# Side-chain swaps in a nanobody against a DUF3597 domain-containing protein

The target was a DUF3597 domain-containing protein from Pseudomonadota.

Target sequence: MDVVGKLEDLAARHPEKLNWKTSIVDLLKLLDLDSSPQARKELAGELGCPPEKMGDSAQMNTWLHKAVLQKLAENGGNVPPELLH

Starting nanobody, numbered sequentially rather than by an antibody scheme: EVQLLESGGGLVQPGGSLRLSCAASGFFFHLHYMSWVRQAPGKGPEWVSGISRIRHRTYYADSVKGRFTISRDNSKNTLYLQMNSLRAEDTAVYYCARDSSYDGGREPNYRGQGTLVTVSS

Folding the sequences together gives this model.
Amino acid sequence: MDVVGKLEDLAARHPEKLNWKTSIVDLLKLLDLDSSPQARKELAGELGCPPEKMGDSAQMNTWLHKAVLQKLAENGGNVPPELLH
Amino acid sequence: EVQLLESGGGLVQPGGSLRLSCAASGFFFHLHYMSWVRQAPGKGPEWVSGISRIRHRTYYADSVKGRFTISRDNSKNTLYLQMNSLRAEDTAVYYCARDSSYDGGREPNYRGQGTLVTVSS
């Protein structure tokens, strides 16, 4: 299953226009996950974010966006390299 | 469409055991905290147990701690509740629930139609 295809389908049905390809907040909203700063920090920790990135929200968010997309792909999906900075 | 389909309920004697299952579809199961909520006749809903996404940390209400075990199989999109040493007060409809937060699965944003567990001598 193509991860991008699934996410595009979800976005087409979502009442808000979500910039999920570039925004971790919008990606989490698309997945119906809590996108608050505290929730992002908890998820980053669960996924193994390096401690040096946890203290800077911009660095953490950039890392987290990539990590969530990779996690979505782990069960046989593909994510284009241009989405995985 | 998000779907949660519970099964495994039934009639059991006090001290008995049951295993509940919940088949999940329509969302990325492995990214959500999951929980079990029960509702006894004439009562409000009661959170029973929750489980984290990946590291599988488990959480229990004091009333069931030591008797119930929550588990999940992310490869099968399935949530489980093993219920041992059942008591009459465990009689309720049990709901599989999806949570969007990280606080032990206590704030569900979707639940199934439930499966009835009756503990009766």
């Amino acid at each position: 299953m193509d991860v991008v295809g699934k996410l595009e389908d979800l976005a087409a049905r979502h009442p808000e226009k979500l910039n999920w390809k570039t925004s971790i907040v919008d990606l989490l909203k698309l997945l119906d996950l809590d996108s608050s700063p505290q929730a992002r920090k908890e998820l980053a920790g669960e996924l193994g974010c390096p401690p040096e990135k946890m203290g800077d929200s911009a660095q953490m968010n950039t890392w987290l966006h990539k990590a969530v997309l990779q996690k979505l792909a782990e069960n046989g999906g593909n994510v284009p390299p241009e989405l995985l900075h | 469409e998000v779907q949660l389909l519970e099964s495994g309920g039934g009639l059991v004697q006090p001290g008995g055991s049951l295993r509940l299952s919940c088949a999940a579809s329509g969302f990325f199961f492995h990214l959500h905290y999951m929980s079990w909520v029960r509702q006894a006749p004439g009562k409000g809903p009661e959170w029973v147990s929750g489980i984290s996404r990946i590291r599988h940390r488990t959480y229990y209400a004091d009333s069931v701690k030591g008797r119930f075990t929550i588990s999940r199989d992310n490869s099968k999109n399935t949530l489980y509740l093993q219920m041992n040493s059942l008591r009459a007060e465990d009689t309720a409809v049990y709901y599989c629930a999806r949570d969007s937060s990280y606080d032990g699965g206590r704030e569900p944003n979707y639940r199934g139609q439930g499966t009835l567990v009756t503990v009766s001598s």

All structures and binding effects described here were computed, and none were measured.

## Tyr102→Asn

Tyr102→Asn, in the binder's CDR3 loop, left predicted binding about where it was. Tyrosine had rested against target Glu42, and asparagine kept that contact while adding a hydrogen bond to it. The aromatic ring therefore seemed dispensable here, though the new bond brought no clear benefit. The starting design remained the incumbent, the best design so far.

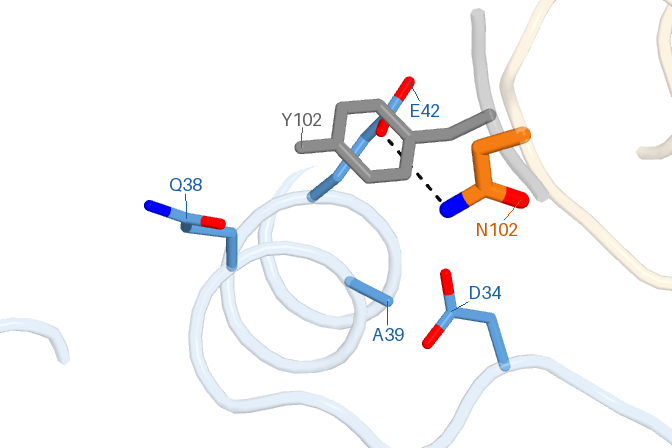
Tyr102→Asn beside target Asp34, Gln38, Ala39 and Glu42, with the old side chain gray, the new one orange and target residues blue. Each close-up shows one of several predicted models, with close polar atoms joined by dashes; a bond that most other predictions lack is treated as absent in the text.

## Ile54→Lys

What Ile54→Lys did to predicted binding was reduce it sharply. This CDR2 isoleucine had packed against target Glu46 and hydrogen-bonded to it through its own backbone, whereas the mutant could not be placed reliably. Lysine near glutamate sounds attractive, but target Leu47 and Lys71 were also close, so a branched hydrophobic side chain may have suited the spot better.

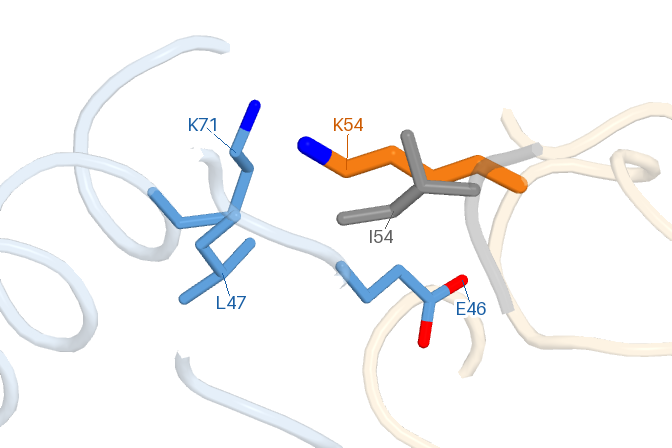
Ile54→Lys, overlaid on the earlier design's pose, with target Glu46, Leu47 and Lys71.

## Leu31→Trp + His32→Lys

Predicted affinity for Leu31→Trp + His32→Lys fell steeply. In CDR1, binder Leu31 had lain against target Lys71 and Leu72, while binder His32 touched target Leu33 and hydrogen-bonded to the backbone of the target's own Leu31. No trustworthy complex emerged for the mutant. Either tryptophan's bulk or the loss of histidine's bond could have been responsible.

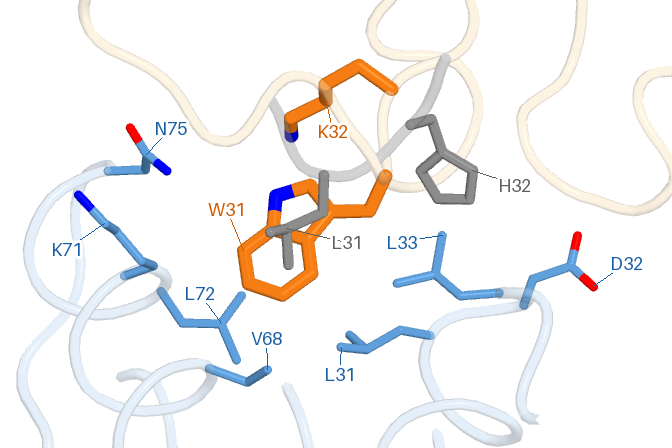
Leu31→Trp + His32→Lys among target Leu31, Leu33, Lys71 and Leu72.

## His32→Leu + Tyr33→Ser

The binder bearing His32→Leu + Tyr33→Ser was predicted to stick far worse than the incumbent, and its position on the target became uncertain. Leucine's side chain cannot reproduce histidine's hydrogen bond to the target backbone. Binder Tyr33 had only grazed target Glu46, which made the histidine the likelier loss, although the paired swaps could not establish that.

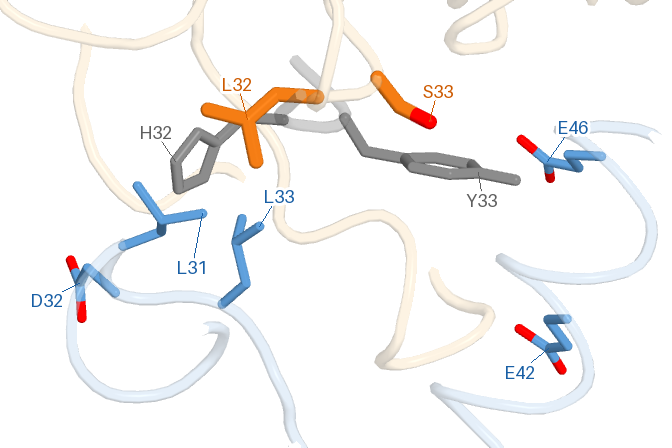
His32→Leu + Tyr33→Ser near target Leu31, Leu33, Glu42 and Glu46.

## Ser101→Arg + Asp103→Ser

In CDR3, Ser101→Arg + Asp103→Ser strengthened predicted binding. Binder Ser101 had scarcely reached target Asp34, but the longer, positive arginine formed a salt bridge with target Glu42. Binder position 103 made no lasting contact before or after, though removing a negative charge may have helped against an acidic surface.

Elsewhere, binder His30 and Leu31 gained contacts with target Asn75 and Leu33 respectively, while binder Asn109 lost its hydrogen bond to target Asp32. Neither swap could take sole credit, and both passed into the new incumbent.

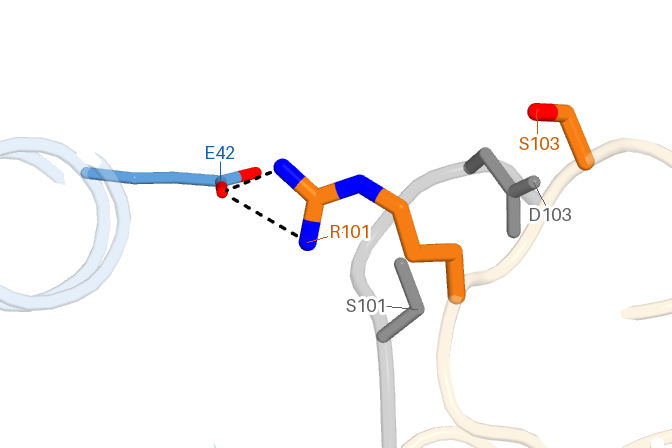
Ser101→Arg + Asp103→Ser with target Glu42, the earlier binder overlaid on the mutant's pose.

## Ile54→Leu

The effect of Ile54→Leu was to reduce predicted binding. In the incumbent, isoleucine sat against target Glu46 and Leu47. Leucine kept Leu47 but traded Glu46 for target Lys71. Because these side chains are equal in size and similarly hydrophobic, the result suggested that shape mattered, in particular where the chain branched.

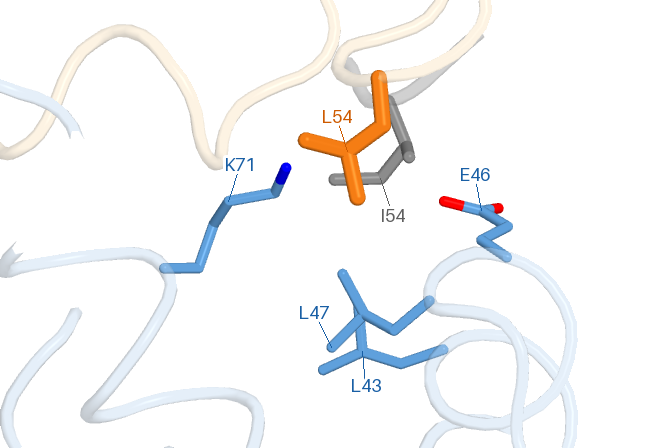
Ile54→Leu with target Leu43, Glu46, Leu47 and Lys71.

## Ile54→Val + Arg101→Ser

Predicted affinity went down for Ile54→Val + Arg101→Ser. Valine, one carbon smaller, touched target Glu46 and made a backbone hydrogen bond to it, but no longer reached target Leu47. Serine exchanged the salt bridge to target Glu42 for a hydrogen bond to target Asp34. Binder Arg53 picked up a bridge to Glu42, while CDR1 lost some packing. Either swap, or both, could have caused the decline.

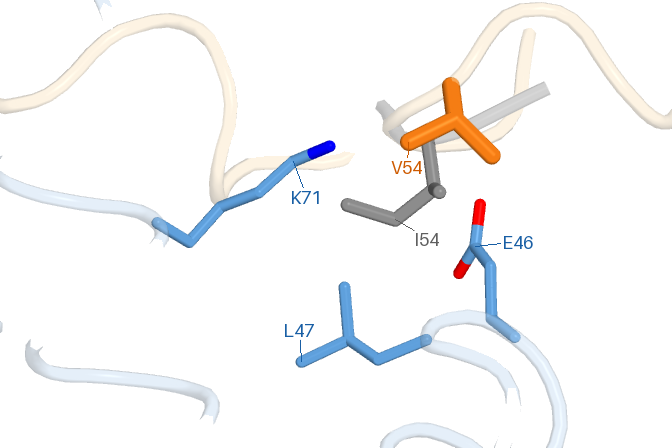
Ile54→Val beside target Glu46, Leu47 and Lys71.

## Arg98→Thr

With Arg98→Thr, the binder was expected to hold the target far less well than the incumbent did. This CDR3 arginine had packed against Asp32 in a target loop and formed a salt bridge with it. Short, neutral threonine cannot make that bridge, and the mutant found no convincing placement. As a lone swap, it pointed to the charge pair as an anchor.

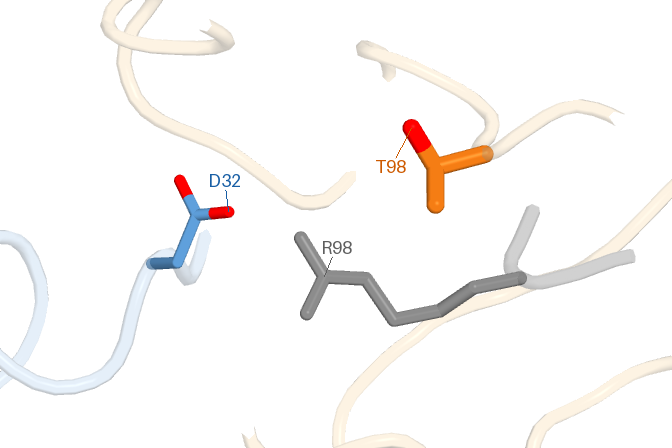
Arg98→Thr next to target Asp32.

## Phe28→Met + Tyr33→Phe

In CDR1, Phe28→Met + Tyr33→Phe greatly weakened modelled binding. Binder Phe28 had nestled among target Met1, Lys6, Leu7, Leu31 and Leu72, and in this incumbent binder Tyr33 hydrogen-bonded to target Glu42 and Glu46. The mutant gave no dependable structure. Flexible methionine may have covered the leucine patch less well than a flat ring, but the missing tyrosine hydroxyl could also have contributed.

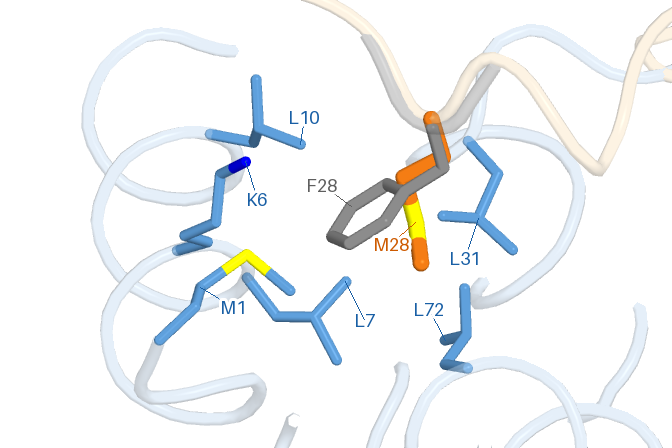
Phe28→Met, overlaid on the earlier design's pose, among target Met1, Lys6, Leu7, Leu10, Leu31 and Leu72.

## Phe28→Ile + Leu31→Phe

What Phe28→Ile + Leu31→Phe did was cut predicted binding severely, leaving the docking unresolved. Both original residues had touched target Leu72, with binder Leu31 also meeting target Leu33. The pair stayed hydrophobic, but its aromatic ring effectively changed places. Greasiness alone was apparently insufficient without the matching shape.

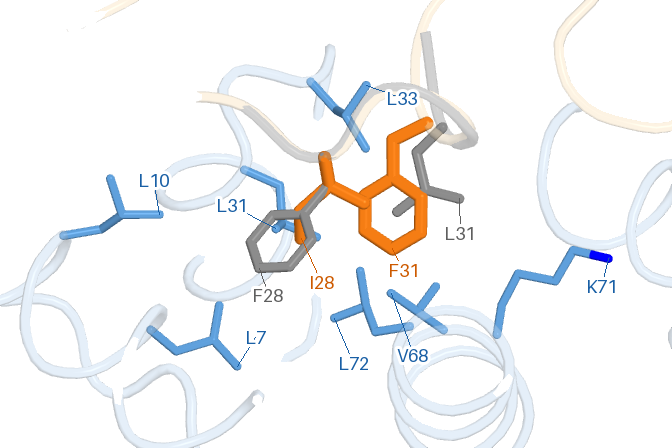
Phe28→Ile + Leu31→Phe, overlaid on the earlier design's pose, near target Leu7, Leu10, Leu31, Leu33 and Leu72.

## Arg55→Ala + Arg101→Tyr

Computed affinity for Arg55→Ala + Arg101→Tyr dropped a long way, with no reliable bound arrangement. Binder Arg55, in CDR2, had only brushed target Glu46, whereas binder Arg101 had bridged to target Glu42. The lost bridge was the obvious suspect, though removing two positive charges probably also lessened the general attraction to this acidic helix.

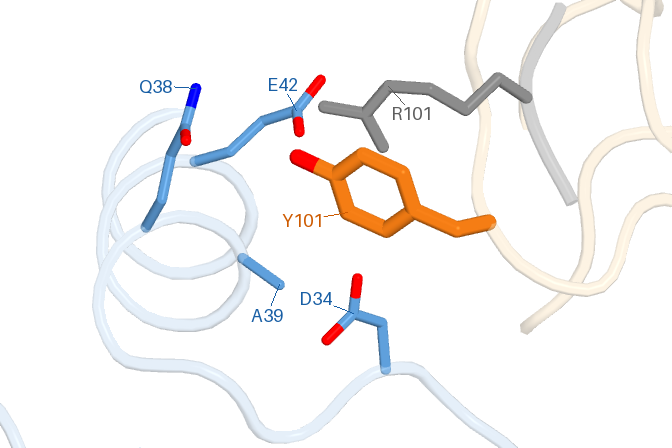
Arg101→Tyr, overlaid on the earlier design's pose, with target Asp34, Gln38, Ala39 and Glu42.

## Tyr33→Asn + Ile54→Asn

The binder carrying Tyr33→Asn + Ile54→Asn was predicted to stick much more poorly than the incumbent, and its contacts could not be assigned. Asparagine at binder position 33 was probably too short for tyrosine's bonds to target Glu42 and Glu46. At position 54, it put a polar amide where isoleucine had met target Leu47, plausibly a poor match.

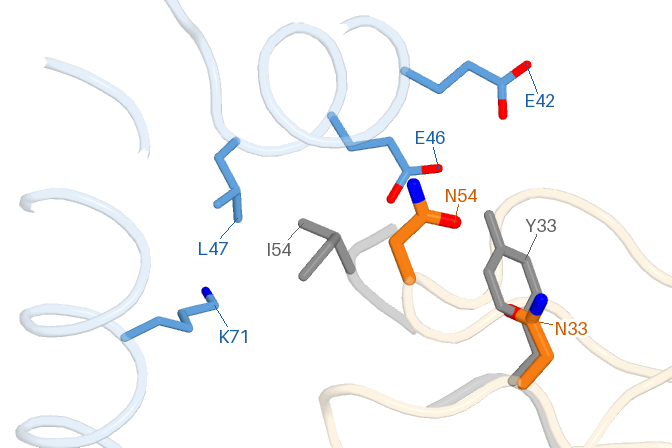
Tyr33→Asn + Ile54→Asn with target Glu42, Glu46, Leu47 and Lys71.

## Arg53→Glu + Arg101→Leu

Spanning CDR2 and CDR3, Arg53→Glu + Arg101→Leu weakened predicted binding drastically. Binder Arg53 had touched target Leu43 and formed a salt bridge with target Glu46, while binder Arg101 paired with target Glu42 one helical turn away. The swaps removed both positive partners and introduced a negative charge. Repulsion was a reasonable inference, although no credible complex was available to inspect.

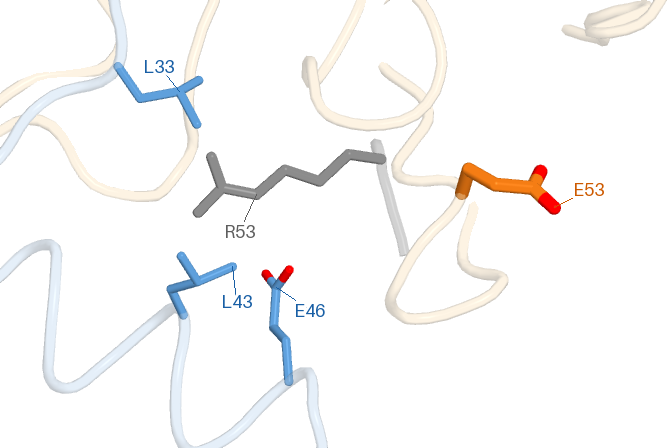
Arg53→Glu near target Leu33, Leu43 and Glu46.

## Leu31→Met

What Leu31→Met did to predicted binding was improve it. Methionine preserved leucine's contacts with target Leu33 and Leu72 and also reached target Lys71. Its longer, unbranched chain may have bent to fit between the leucines and the hydrocarbon stem of the lysine. The swap was carried into the new incumbent.

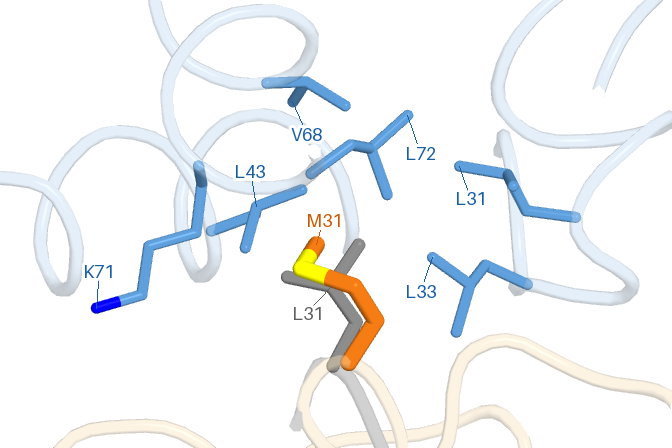
Binder Leu31→Met among target Leu31, Leu33, Leu43, Val68, Lys71 and Leu72.

## Tyr33→Ala + Asp99→Ser

Predicted affinity for Tyr33→Ala + Asp99→Ser rose. Alanine gave up tyrosine's hydrogen bond to target Glu46, and CDR3 position 99 went from no stable contact to a faint touch on target Leu33, so the direct contacts did not explain the gain.

Nearby, however, binder Arg101 gained packing against target Ala39, and binder Tyr102 against target Glu46. Removing a bulky ring may have let CDR3 settle, and shedding another negative charge may have helped. Both swaps joined the incumbent, their separate effects unknown.

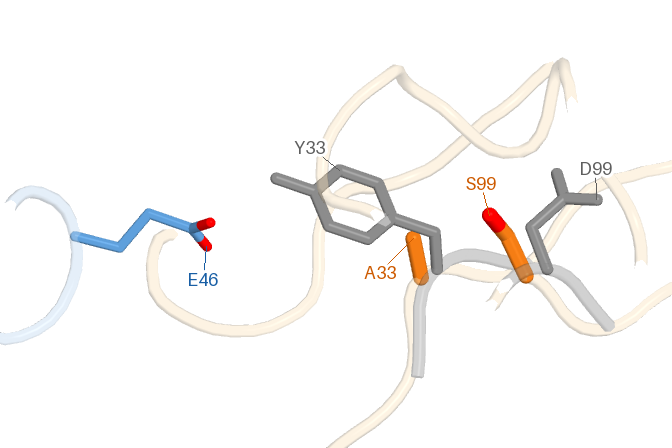
Tyr33→Ala + Asp99→Ser with target Glu46.

## Arg101→Ser

The binder bearing Arg101→Ser was modelled as sticking far worse than the incumbent. By now arginine formed salt bridges with target Asp34 and Glu42 and lay against target Ala39. Serine held none of these contacts, and binder Arg98 and Ser100 also lost packing against target Asp32 and Asp34. This swap isolated the value of Arg101 in this background and suggested that it steadied the surrounding loop.

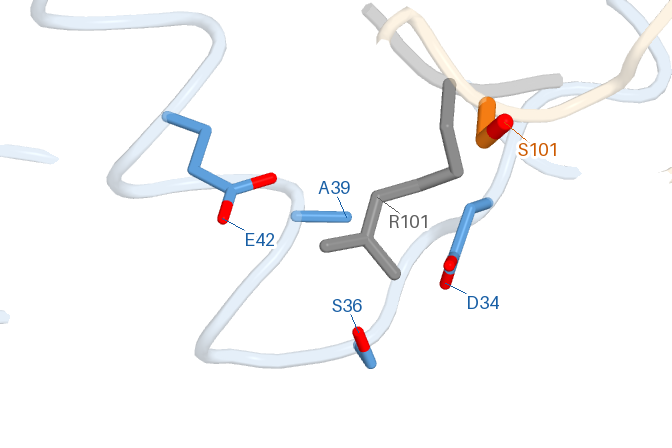
Arg101→Ser beside target Asp34, Ser36, Ala39 and Glu42.

## His30→Glu

His30→Glu, in CDR1, left predicted binding essentially unchanged. Histidine had hydrogen-bonded to the backbone of target Lys71 and touched both Lys71 and Leu72. Glutamate instead bonded to target Asn75, while binder Met31 gained contacts with target Leu43 and Val68. One set of interactions apparently offset the other, and the incumbent kept its histidine.

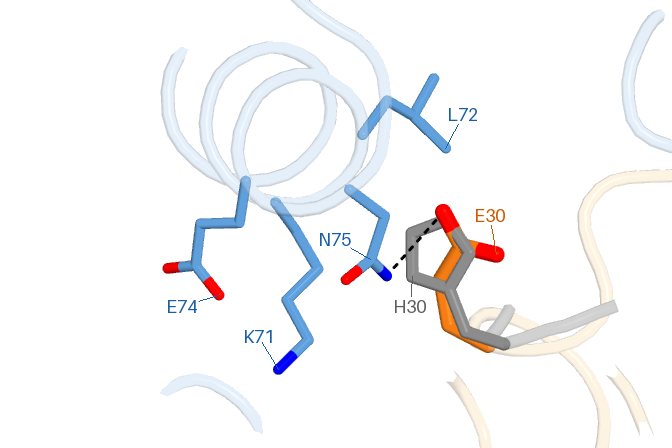
His30→Glu with target Lys71, Leu72, Glu74 and Asn75.

## Arg53→His + Ser99→Ile

The effect of Arg53→His + Ser99→Ile was a large loss of predicted binding. Histidine, shorter and mostly uncharged, lost arginine's salt bridge to target Glu46, and neither new side chain stayed in contact with the target. Binder Met31 and Ser100 also parted from target Leu33, and binder Ile54 from target Leu47. The missing bridge was a plausible cause, but extra bulk at position 99 could not be excluded.

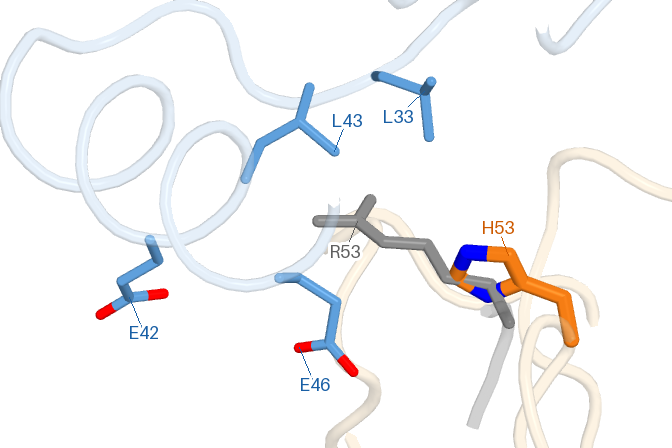
Arg53→His near target Leu33, Glu42, Leu43 and Glu46.

## Met31→Trp + Ser99→Val

Predicted affinity for Met31→Trp + Ser99→Val plunged, and no well-defined complex remained. Methionine had fitted against target Leu33, Lys71 and Leu72, where rigid tryptophan may have been too large. Every mutant with an aromatic residue at binder position 31 fared badly, but each carried a second swap. Here that was valine at 99, branched like the isoleucine tried just before.

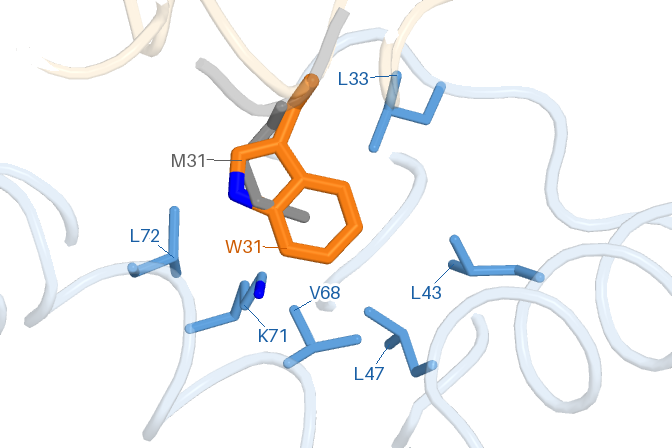
Met31→Trp among target Leu33, Leu43, Leu47, Val68, Lys71 and Leu72.

## Leu31→Met + Tyr33→Ala + Asp99→Ser + Ser101→Arg + Asp103→Ser

The best design overall carried these five swaps. It was predicted to bind far better than the starting nanobody, with a confidently modelled interface.

Its sequence: EVQLLESGGGLVQPGGSLRLSCAASGFFFHMHAMSWVRQAPGKGPEWVSGISRIRHRTYYADSVKGRFTISRDNSKNTLYLQMNSLRAEDTAVYYCARSSRYSGGREPNYRGQGTLVTVSS

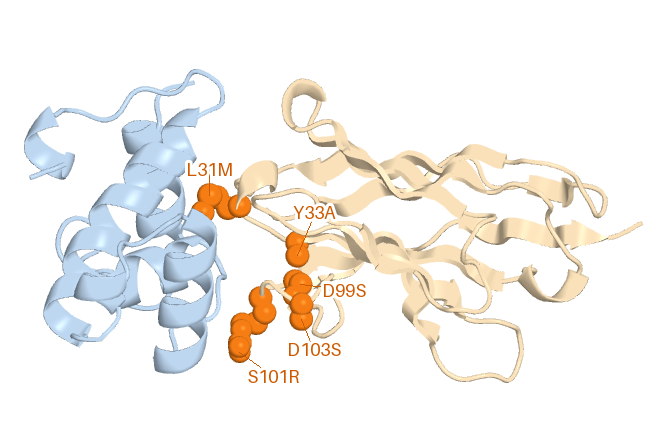
The whole complex, with the target pale blue, the binder pale orange and side chains that differ from the start as orange spheres.

## What this target wants from a binder

The predictions favored long, positive side chains facing the target's acidic residues: binder Arg53 against target Glu46, Arg98 against Asp32, and Arg101 against Asp34 and Glu42. Single swaps supported Arg98 and Arg101, whereas Arg53 was changed only in pairs.

They also favored closely fitted hydrophobic residues on the binder: aromatic Phe28 on the target's leucine patch, flexible Met31 against target Leu33, Lys71 and Leu72, and Ile54 against target Glu46 and Leu47. Binder His32 and Ser100 supplied hydrogen bonds to the target backbone, though neither was tested alone. Small, neutral residues suited binder positions 33, 99 and 103 in the combinations tried, and positions 30 and 102 each tolerated a polar replacement.

The predictions argued against removing the bridging arginines or replacing Ile54, even with leucine. Less firmly, because the evidence came from paired swaps, they discouraged giving up binder Phe28 or His32, placing an aromatic ring at 31, or putting a branched hydrophobic residue at 99.